Researcher: The target is a reverse transcriptase from Caenogastropoda, possibly a single domain: MAKLGAEDEQENNPVSLTEMKTIIKSLHRTPQPQDSYHLLSRPQQVVIFRLRTGHNRLNQHLHGKLHVVPSPMCSCGEAEQDTAHILRDCRNHQVLREEIWPMPESLHNKLYGPVAALQRTTNYISRSGLQV

The starting design is an 87-residue minibinder: RRFFLIDGENVLELFAENEESKEDYQDSLLSSGEFSELQEKLDEYEDFLEDILEEDNFEEYSPEDQLEFLLDFIVTIDPSYSKVIVD

Computed backbone of the complex, before any changes:
């Protein structure tokens, strides 16, 4: 009796559109962060857009979403070629990464950091010869 | 999945394949003028968007991936918007 009463208090009804709007609006507004993206040149903006969103010319995307290459794997043989792999791990570019980032830098800061961090990332892509 | 665009105060649900639900939902929100600033921003970036859609094989995406691409674009050019996906 008591267990059935407690379970009956839980509703599994679908959330209506109006209720969904209320739930989403009850989320606190995130303070608008300083966004360095608008400070970039258009070519830099294209690179950062492709790296952030994954809508790029790396093999994971070309294979998984566009089906135009036979494999998602990086030519290095160690992992799928995606944004995280090329910016953080890929041995094909390790010497360049160590030159450009002599102090450790998070993947998040490489993609969402201040304008200098974003420009450093675009410089890495340019010097690597990667097409993103 | 269900896709939402949020500007802190307003919510717009977007549909990849259901134009009738999209029209009903959008008519309610757009009649208030809630997204006029988004329209201006998209007009500002129109040439950039057209170039990247052509270069990035947009027409080869599924409808749902096309919608996500456009939401990712909006959030990238103006972070005052948020993308929310509900499974």
């Amino acid at each position: 009796m008591a267990k059935l009463g407690a379970e009956d208090e839980q509703e599994n009804n679908p959330v209506s559109l109006t209720e969904m709007k209320t739930i989403i609006k009850s989320l606190h507004r995130t303070p608008q962060p300083q966004d360095s993206y608008h400070l970039l040149s258009r070519p830099q903006q294209v690179v950062i857009f492709r790296l952030r969103t994954g809508h790029n010319r790396l093999n994971q995307h070309l294979h998984g979403k566009l089906h135009v290459v036979p494999s998602p794997m990086c030519s290095c043989g160690e992992a799928e070629q995606d944004t995280a792999h090329i910016l953080r791990d890929c041995r094909n570019h390790q010497v360049l990464r160590e030159e450009i980032w002599p102090m450790p830098e998070s993947l998040h800061n490489k993609l969402y950091g201040p304008v200098a961090a974003l420009q450093r990332t675009t410089n890495y892509i340019s010097r690597s010869g990667l097409q993103v | 999945r269900r896709f939402f665009l949020i500007d802190g105060e307003n919510v717009l649900e977007l549909f990849a394949e259901n134009e009738e639900s999209k029209e009903d939902y959008q008519d309610s929100l757009l009649s208030s003028g809630e997204f006029s600033e988004l329209q201006e921003k998209l007009d500002e970036y129109e040439d950039f968007l057209e170039d990247i859609l052509e270069e990035d094989n947009f027409e080869e995406y599924s409808p749902e991936d096309q919608l996500e691409f456009l939401l990712d674009f909006i959030v990238t050019i103006d972070p005052s918007y948020s993308k929310v996906i509900v499974d």

What is the site like?

Modeller: Every structure and binding outcome here is computed, not measured. The binder's first two strands cover target Met20, Ile24 and Lys25. Its second and third helices and nearby loops meet a patch around target Tyr37, Val46 and Phe49, bordered by Arg42, Arg50, His55, His61, Lys65 and Leu66. Each step makes replacements in the best binder so far, the parent sequence.

Researcher: Which binds more strongly, p.Arg2Met with p.Asp72Tyr or the parent sequence?

Modeller: The parent sequence is predicted to. Met2 settles against target Met20, which Arg2 only grazes. In helix 3, Tyr72 still touches target Thr53 but lacks aspartate's hydrogen bond to His55. The binder shifts and loses its salt bridges to target Arg50, so polar losses may outweigh the added packing.

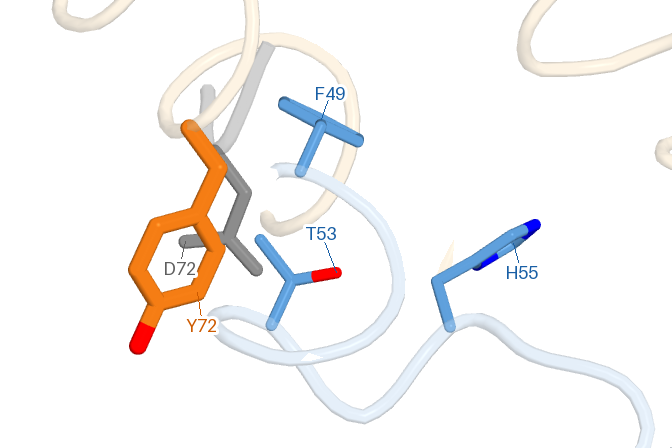
Binder p.Asp72Tyr is shown with the old side chain gray, the new one orange, and target Phe49, Thr53 and His55 blue. The close-ups each come from a single predicted structure, whose polar contacts are dashed; a bond that most other predictions lack is treated as absent in the text.

Researcher: How does p.Phe4Val with p.Glu9Asp, p.Glu55Asp and p.Glu68Gln fare?

Modeller: Worse, by prediction. Val4 loses phenylalanine's packing against target Met20 and Ile24, Asp9 loses a backbone hydrogen bond to target Lys25, and Asp55 no longer pairs with target Arg50. Position 68 skims target His55 either way. Shorter side chains may reach poorly, but no single replacement can be blamed.

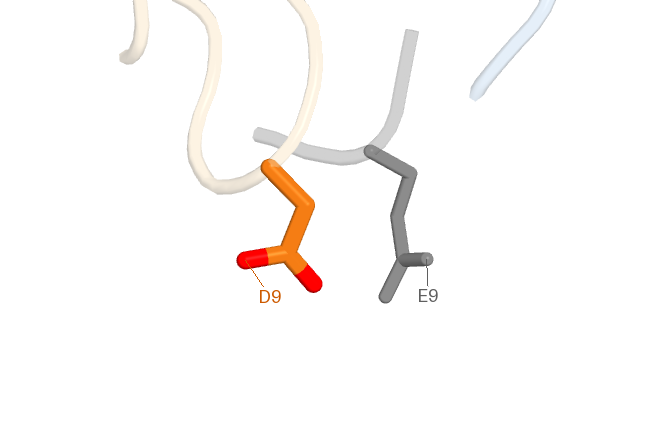
Binder p.Glu9Asp is shown with the old binder overlaid on the new pose and no target residue near enough to draw.

Researcher: Would p.Tyr45Ile with p.Asp56Gln, p.Asp65Trp and p.Phe73Trp outcompete the parent sequence?

Modeller: No, it is expected to lose heavily. Gln56 and Trp65 give up salt bridges to target Arg50 and Lys65, though Trp65 lies against target His55 and Lys65. Ile45 loses a faint contact with target Gln45, and Trp73 stays on target Phe49. Added bulk apparently cannot make up for lost charge pairing.

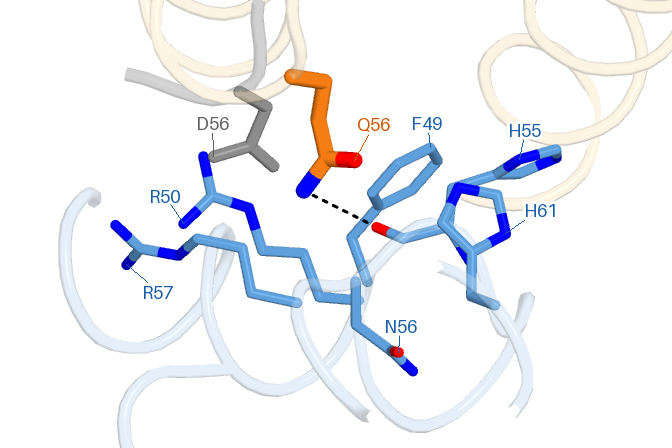
Binder p.Asp56Gln is shown with target residues including Arg50, His55 and Arg57.

Researcher: How does p.Val11Met rank against the parent sequence?

Modeller: They look equivalent in the predictions, so valine stays. From strand 2, valine touches target Ile24 and Lys25, while methionine spreads over Leu17, Met20, Lys21 and Ile24. Wider contact brings no evident gain.

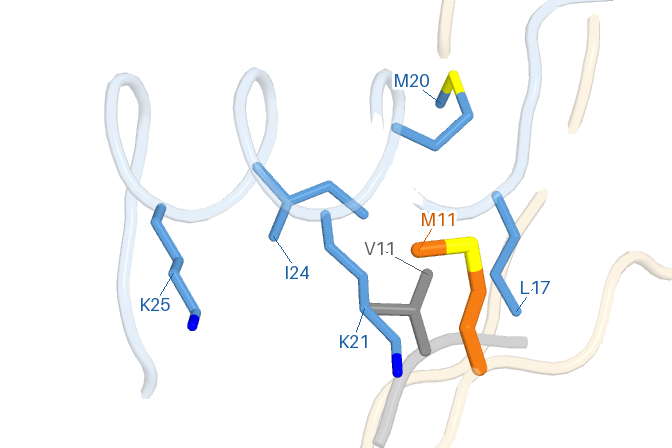
Binder p.Val11Met is shown with target Leu17, Met20, Lys21, Ile24 and Lys25.

Researcher: How does p.Tyr61Asn fare?

Modeller: Its predicted binding is worse. This loop tyrosine hydrogen-bonds to target His55 and His61 and rests against His61 and Leu66. Asparagine only brushes target Leu66, probably being too short to span the histidines.

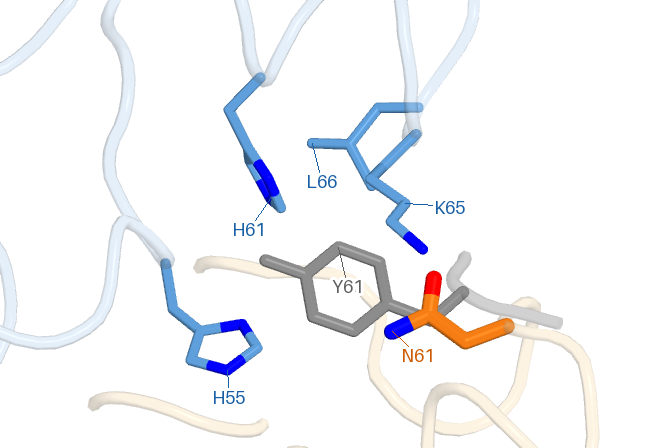
Binder p.Tyr61Asn is shown with target His55, His61, Lys65 and Leu66.

Researcher: Would p.Tyr45Ala with p.Phe73Glu outcompete the parent sequence?

Modeller: No, it is modelled as far weaker. Ala45 loses a light touch on target Gln45. Glu73 still meets target Phe49, but puts a charge where two hydrophobic rings would meet. That is a likely cost, although the alanine may contribute.

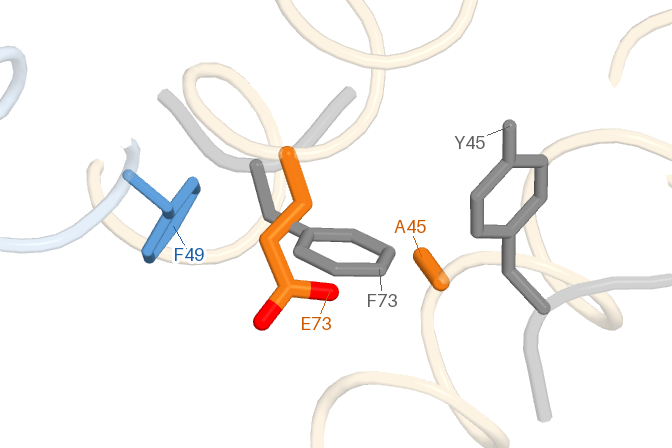
Binder p.Tyr45Ala and p.Phe73Glu are shown with target Phe49, the old binder overlaid on the new pose.

Researcher: Which binds more strongly, p.Glu55Asp with p.Asp72Glu or the parent sequence?

Modeller: The parent sequence, as computed. Binder positions 55 and 56 lose their salt bridges to target Arg50. Glu72 keeps contact with target Thr53 but loses the hydrogen bond to His55. Both replacements preserve charge, which suggests that length matters.

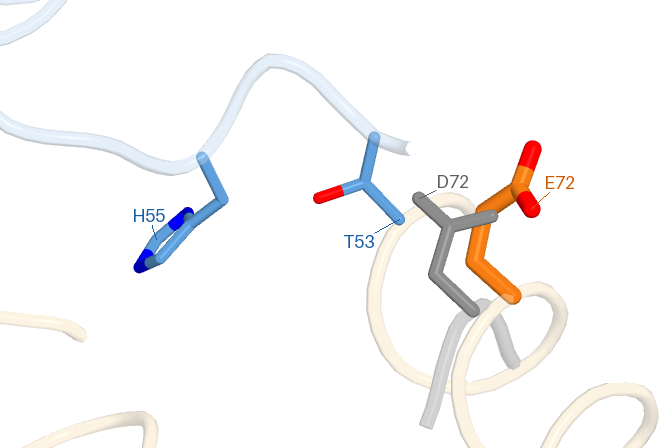
Binder p.Asp72Glu is shown with target Thr53 and His55.

Researcher: How does p.Leu29Gln with p.Pro79Lys fare?

Modeller: It is predicted to fare worse. Lys79 keeps proline's contact with target Asp35 and adds a salt bridge, but approaches positively charged target Arg52. Position 29, in helix 1, has no lasting target contact either way. Repulsion, a looser loop or a disturbed fold could be responsible.

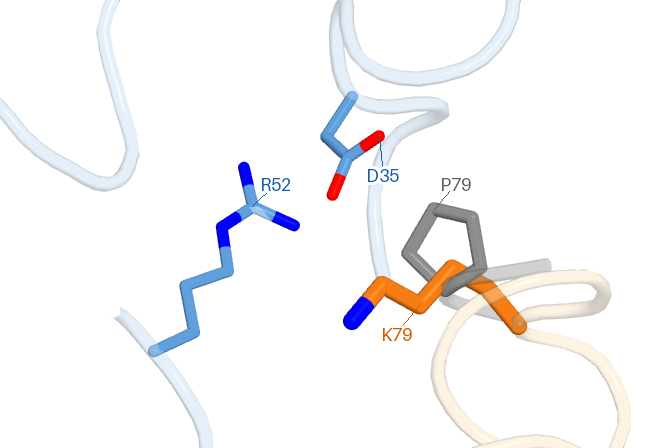
Binder p.Pro79Lys is shown with target Asp35 and Arg52.

Researcher: Would p.Ser28Gln outcompete the parent sequence?

Modeller: Plausibly not; they are modelled as evenly matched, and serine stays. Neither residue engages the target from helix 1. The binder shifts, gaining contacts with target Val15, Gln32 and Val46 while its Tyr61 leaves target His61.

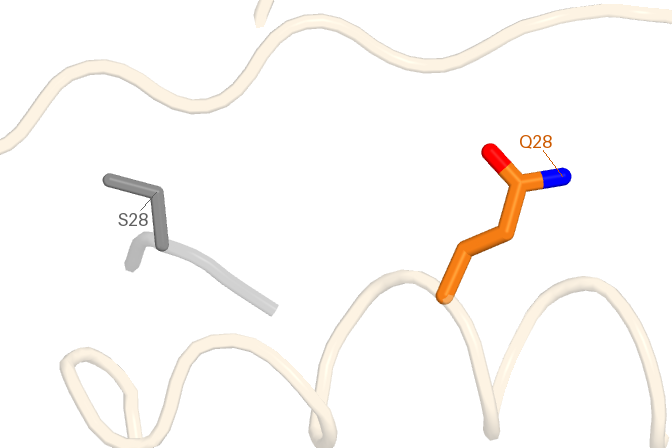
Binder p.Ser28Gln is shown with the old binder overlaid on the new pose and no target residue within drawing range.

Researcher: How does p.Phe48Leu rank against the parent sequence?

Modeller: The variant is predicted to be stronger and becomes the parent sequence. In helix 2, phenylalanine touches target Val46, whereas leucine nestles among Tyr37, Arg42, Gln45 and Val46. Binder Asp47 and Asp51 gain salt bridges to target Arg42, while binder Asp56 loses its bridge to target Arg50. The smaller, branched side chain may let the helix seat better.

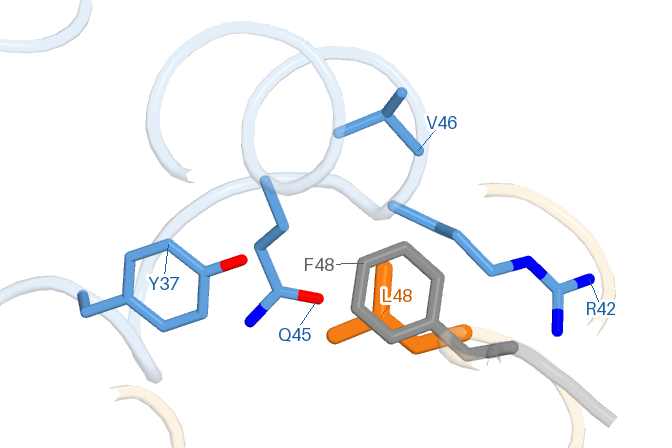
Binder p.Phe48Leu is shown with target Tyr37, Arg42, Gln45 and Val46.

Researcher: How does p.Tyr61Glu with p.Lys83Leu fare?

Modeller: About equally in the predictions, so neither is kept. Like tyrosine, Glu61 hydrogen-bonds to target His61 and touches Leu66, and it also bonds to target His55. Position 83, in strand 3, stays clear of the target. Glutamate may have the polar reach that asparagine lacks, though contacts also change elsewhere.

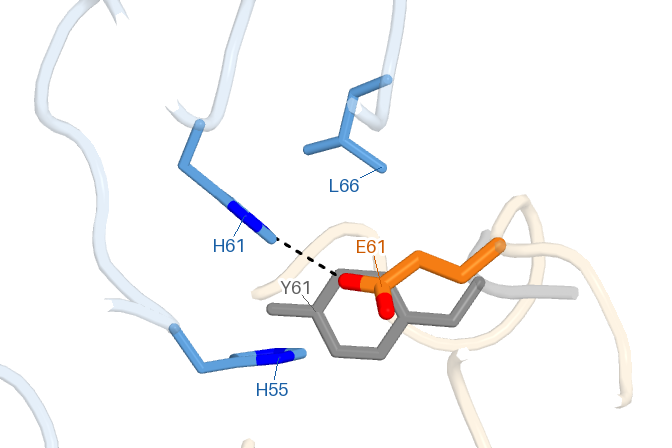
Binder p.Tyr61Glu is shown with target His55, His61 and Leu66.

Researcher: Would p.Asp47Arg with p.Asp56Leu, p.Phe73Met and p.Val84Thr outcompete the parent sequence?

Modeller: No, it is expected to lose, and it docks differently. Arg47 turns a salt bridge with target Arg42 into a meeting of like charges, and Thr84 loses valine's contact with target Ile24. Leu56 packs more closely against target Arg50, His55 and Asn56, while Met73 remains on target Phe49. The charge reversal is a plausible cause, but it is not isolated.

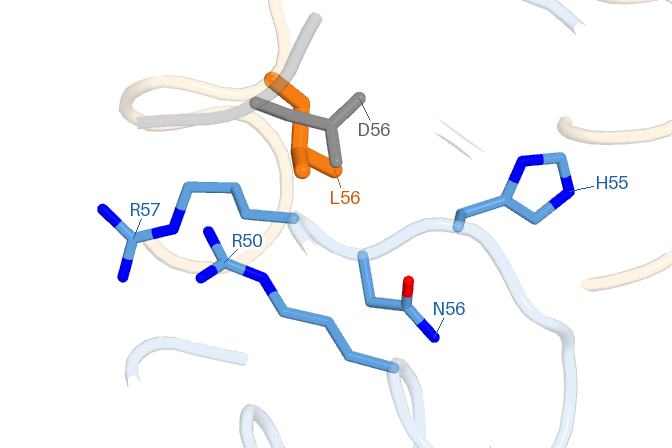
Binder p.Asp56Leu is shown with target Arg50, His55, Asn56 and Arg57, the old binder overlaid on the new pose.

Researcher: Which binds more strongly, p.Gln39Lys with p.Asn57Phe or the parent sequence?

Modeller: Neither, by prediction, so the parent sequence stays. Position 39, in helix 2, makes no stable target contact before or after. In the loop, Phe57 simply takes over asparagine's contact with target Leu66.

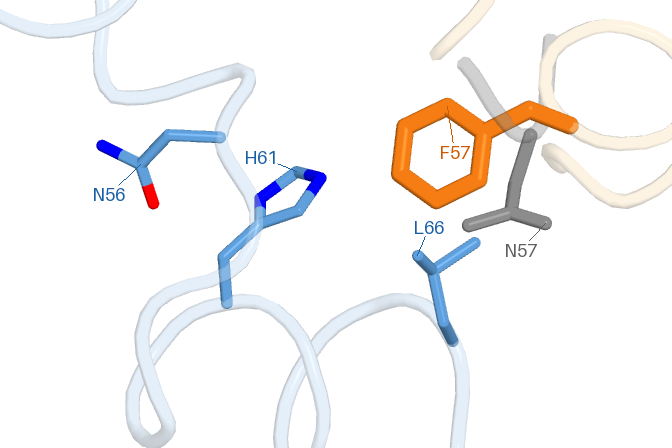
Binder p.Asn57Phe is shown with target Asn56, His61 and Leu66.

Researcher: How does p.Phe15Val with p.Lys22Val fare?

Modeller: It is computed to fare better, and both replacements are carried forward. Neither loop position 15 nor position 22 in helix 1 holds a target contact, before or after. Binder Tyr61 gains packing against target His55 and binder Asp51 loses packing against target Arg42, but the contacts do not really explain the gain.

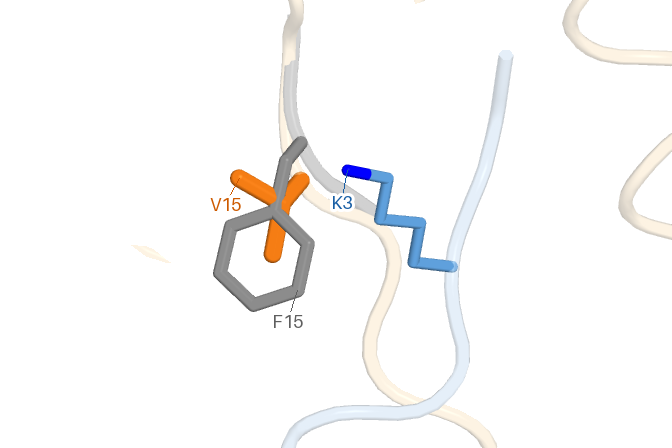
Binder p.Phe15Val is shown with target Lys3.

Researcher: Would p.Phe4Tyr with p.Glu19Gly, p.Ser28Phe and p.Asn57Phe outcompete the parent sequence?

Modeller: Yes, the predictions suggest it would, and it becomes the parent sequence. Phe57 lies against target His55, whereas asparagine touches Leu66. Tyr4 gives up target Met20 and Ile24 and only grazes Leu17. Positions 19 and 28 remain off the interface, and binder Pro79 gains contact with target Asp35. Ring packing on the histidine may help, but p.Asn57Phe brings no gain in its earlier pairing, so the credit belongs to the set.

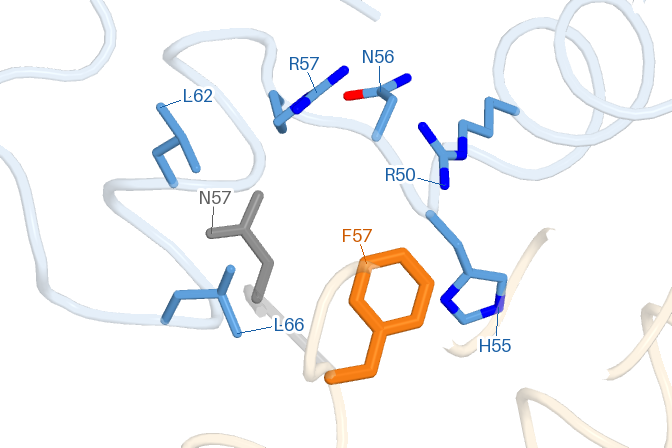
Binder p.Asn57Phe is shown with target residues including Arg50, His55 and Leu66.

Researcher: How does p.Ile52Phe with p.Glu60Phe rank against the parent sequence?

Modeller: The parent sequence is predicted to bind far more strongly. In helix 2, Phe52 keeps target Val46 and Phe49 and adds Arg42 and Gln45, but loses a backbone hydrogen bond to Arg50. In the loop, Phe60 largely loses glutamate's contact with target Leu66. Binder Asp47 also leaves target Arg42, and binder Leu48 leaves target Tyr37, so extra bulk may unseat the helix.

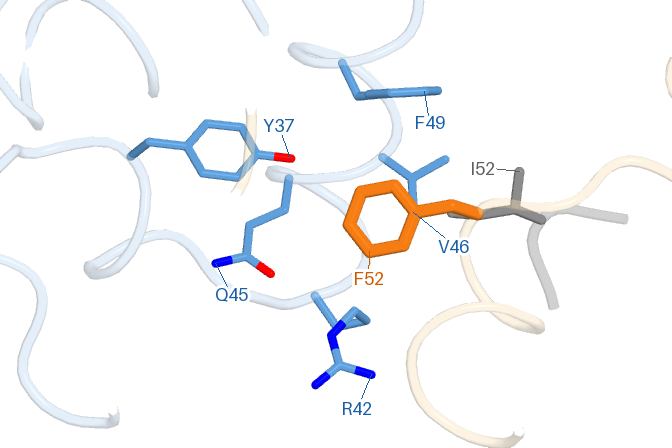
Binder p.Ile52Phe is shown with target Tyr37, Arg42, Gln45, Val46 and Phe49, the old binder overlaid on the new pose.

Researcher: How does p.Tyr61Phe fare?

Modeller: Worse, as modelled. The ring still rests against target His61 and Leu66, but without the hydroxyl its hydrogen bonds to target His55 and His61 disappear. Neither it nor binder Phe57 now packs against target His55. Hydrophobic contact alone seems insufficient here.

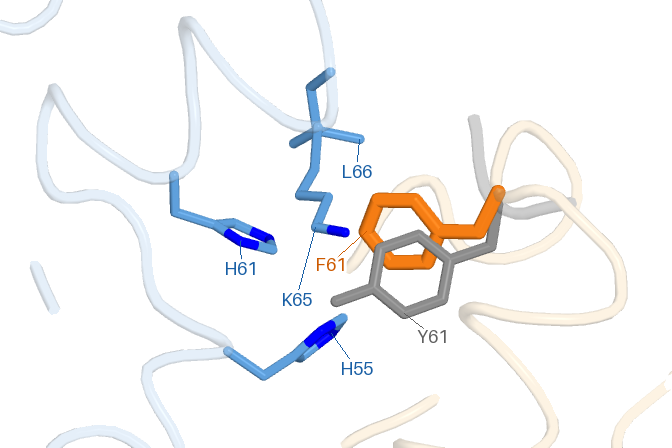
Binder p.Tyr61Phe is shown with target His55, His61, Lys65 and Leu66.

Researcher: Which design is best overall?

Modeller: The one carrying p.Phe4Tyr, p.Phe15Val, p.Glu19Gly, p.Lys22Val, p.Ser28Phe, p.Phe48Leu and p.Asn57Phe. It is predicted to bind far better than the start, with a confidently modelled interface: RRFYLIDGENVLELVAENGESVEDYQDFLLSSGEFSELQEKLDEYEDLLEDILEEDFFEEYSPEDQLEFLLDFIVTIDPSYSKVIVD

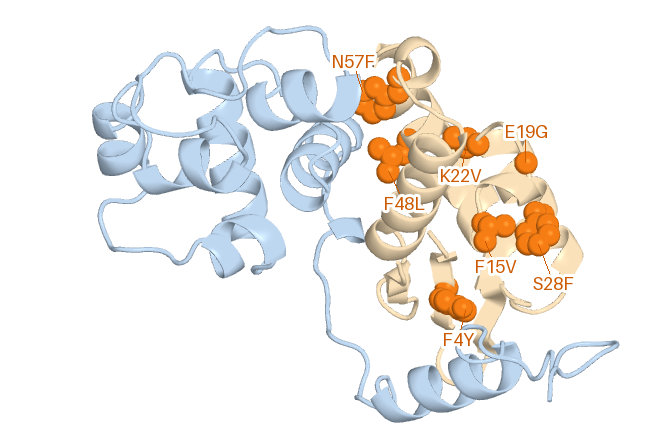
The final complex shows the target pale blue, the binder pale orange, and side chains differing from the start as orange spheres.

Researcher: What does this target want from a binder?

Modeller: The predictions favor a closely fitted hydrophobic centre, with binder Leu48 and Ile52 around target Val46, and binder Phe69, Phe73 and Thr76 against target Phe49. Around it they favor acids of suitable length: binder Asp47 and Asp51 for target Arg42, binder Glu55 for target Arg50 and Arg57, and binder Asp65 for target Lys65. The target histidines appear to want hydrogen-bonding partners, supplied by binder Asp72 and a long, polar-tipped residue such as tyrosine at binder position 61.

They disfavor phenylalanine at binder position 48, and asparagine or phenylalanine at 61. Less certainly, because the evidence comes from combined replacements, they disfavor extra bulk at 52, charge at 73, a shorter acid at 55, a longer one at 72, and positive charges beside the target's arginines.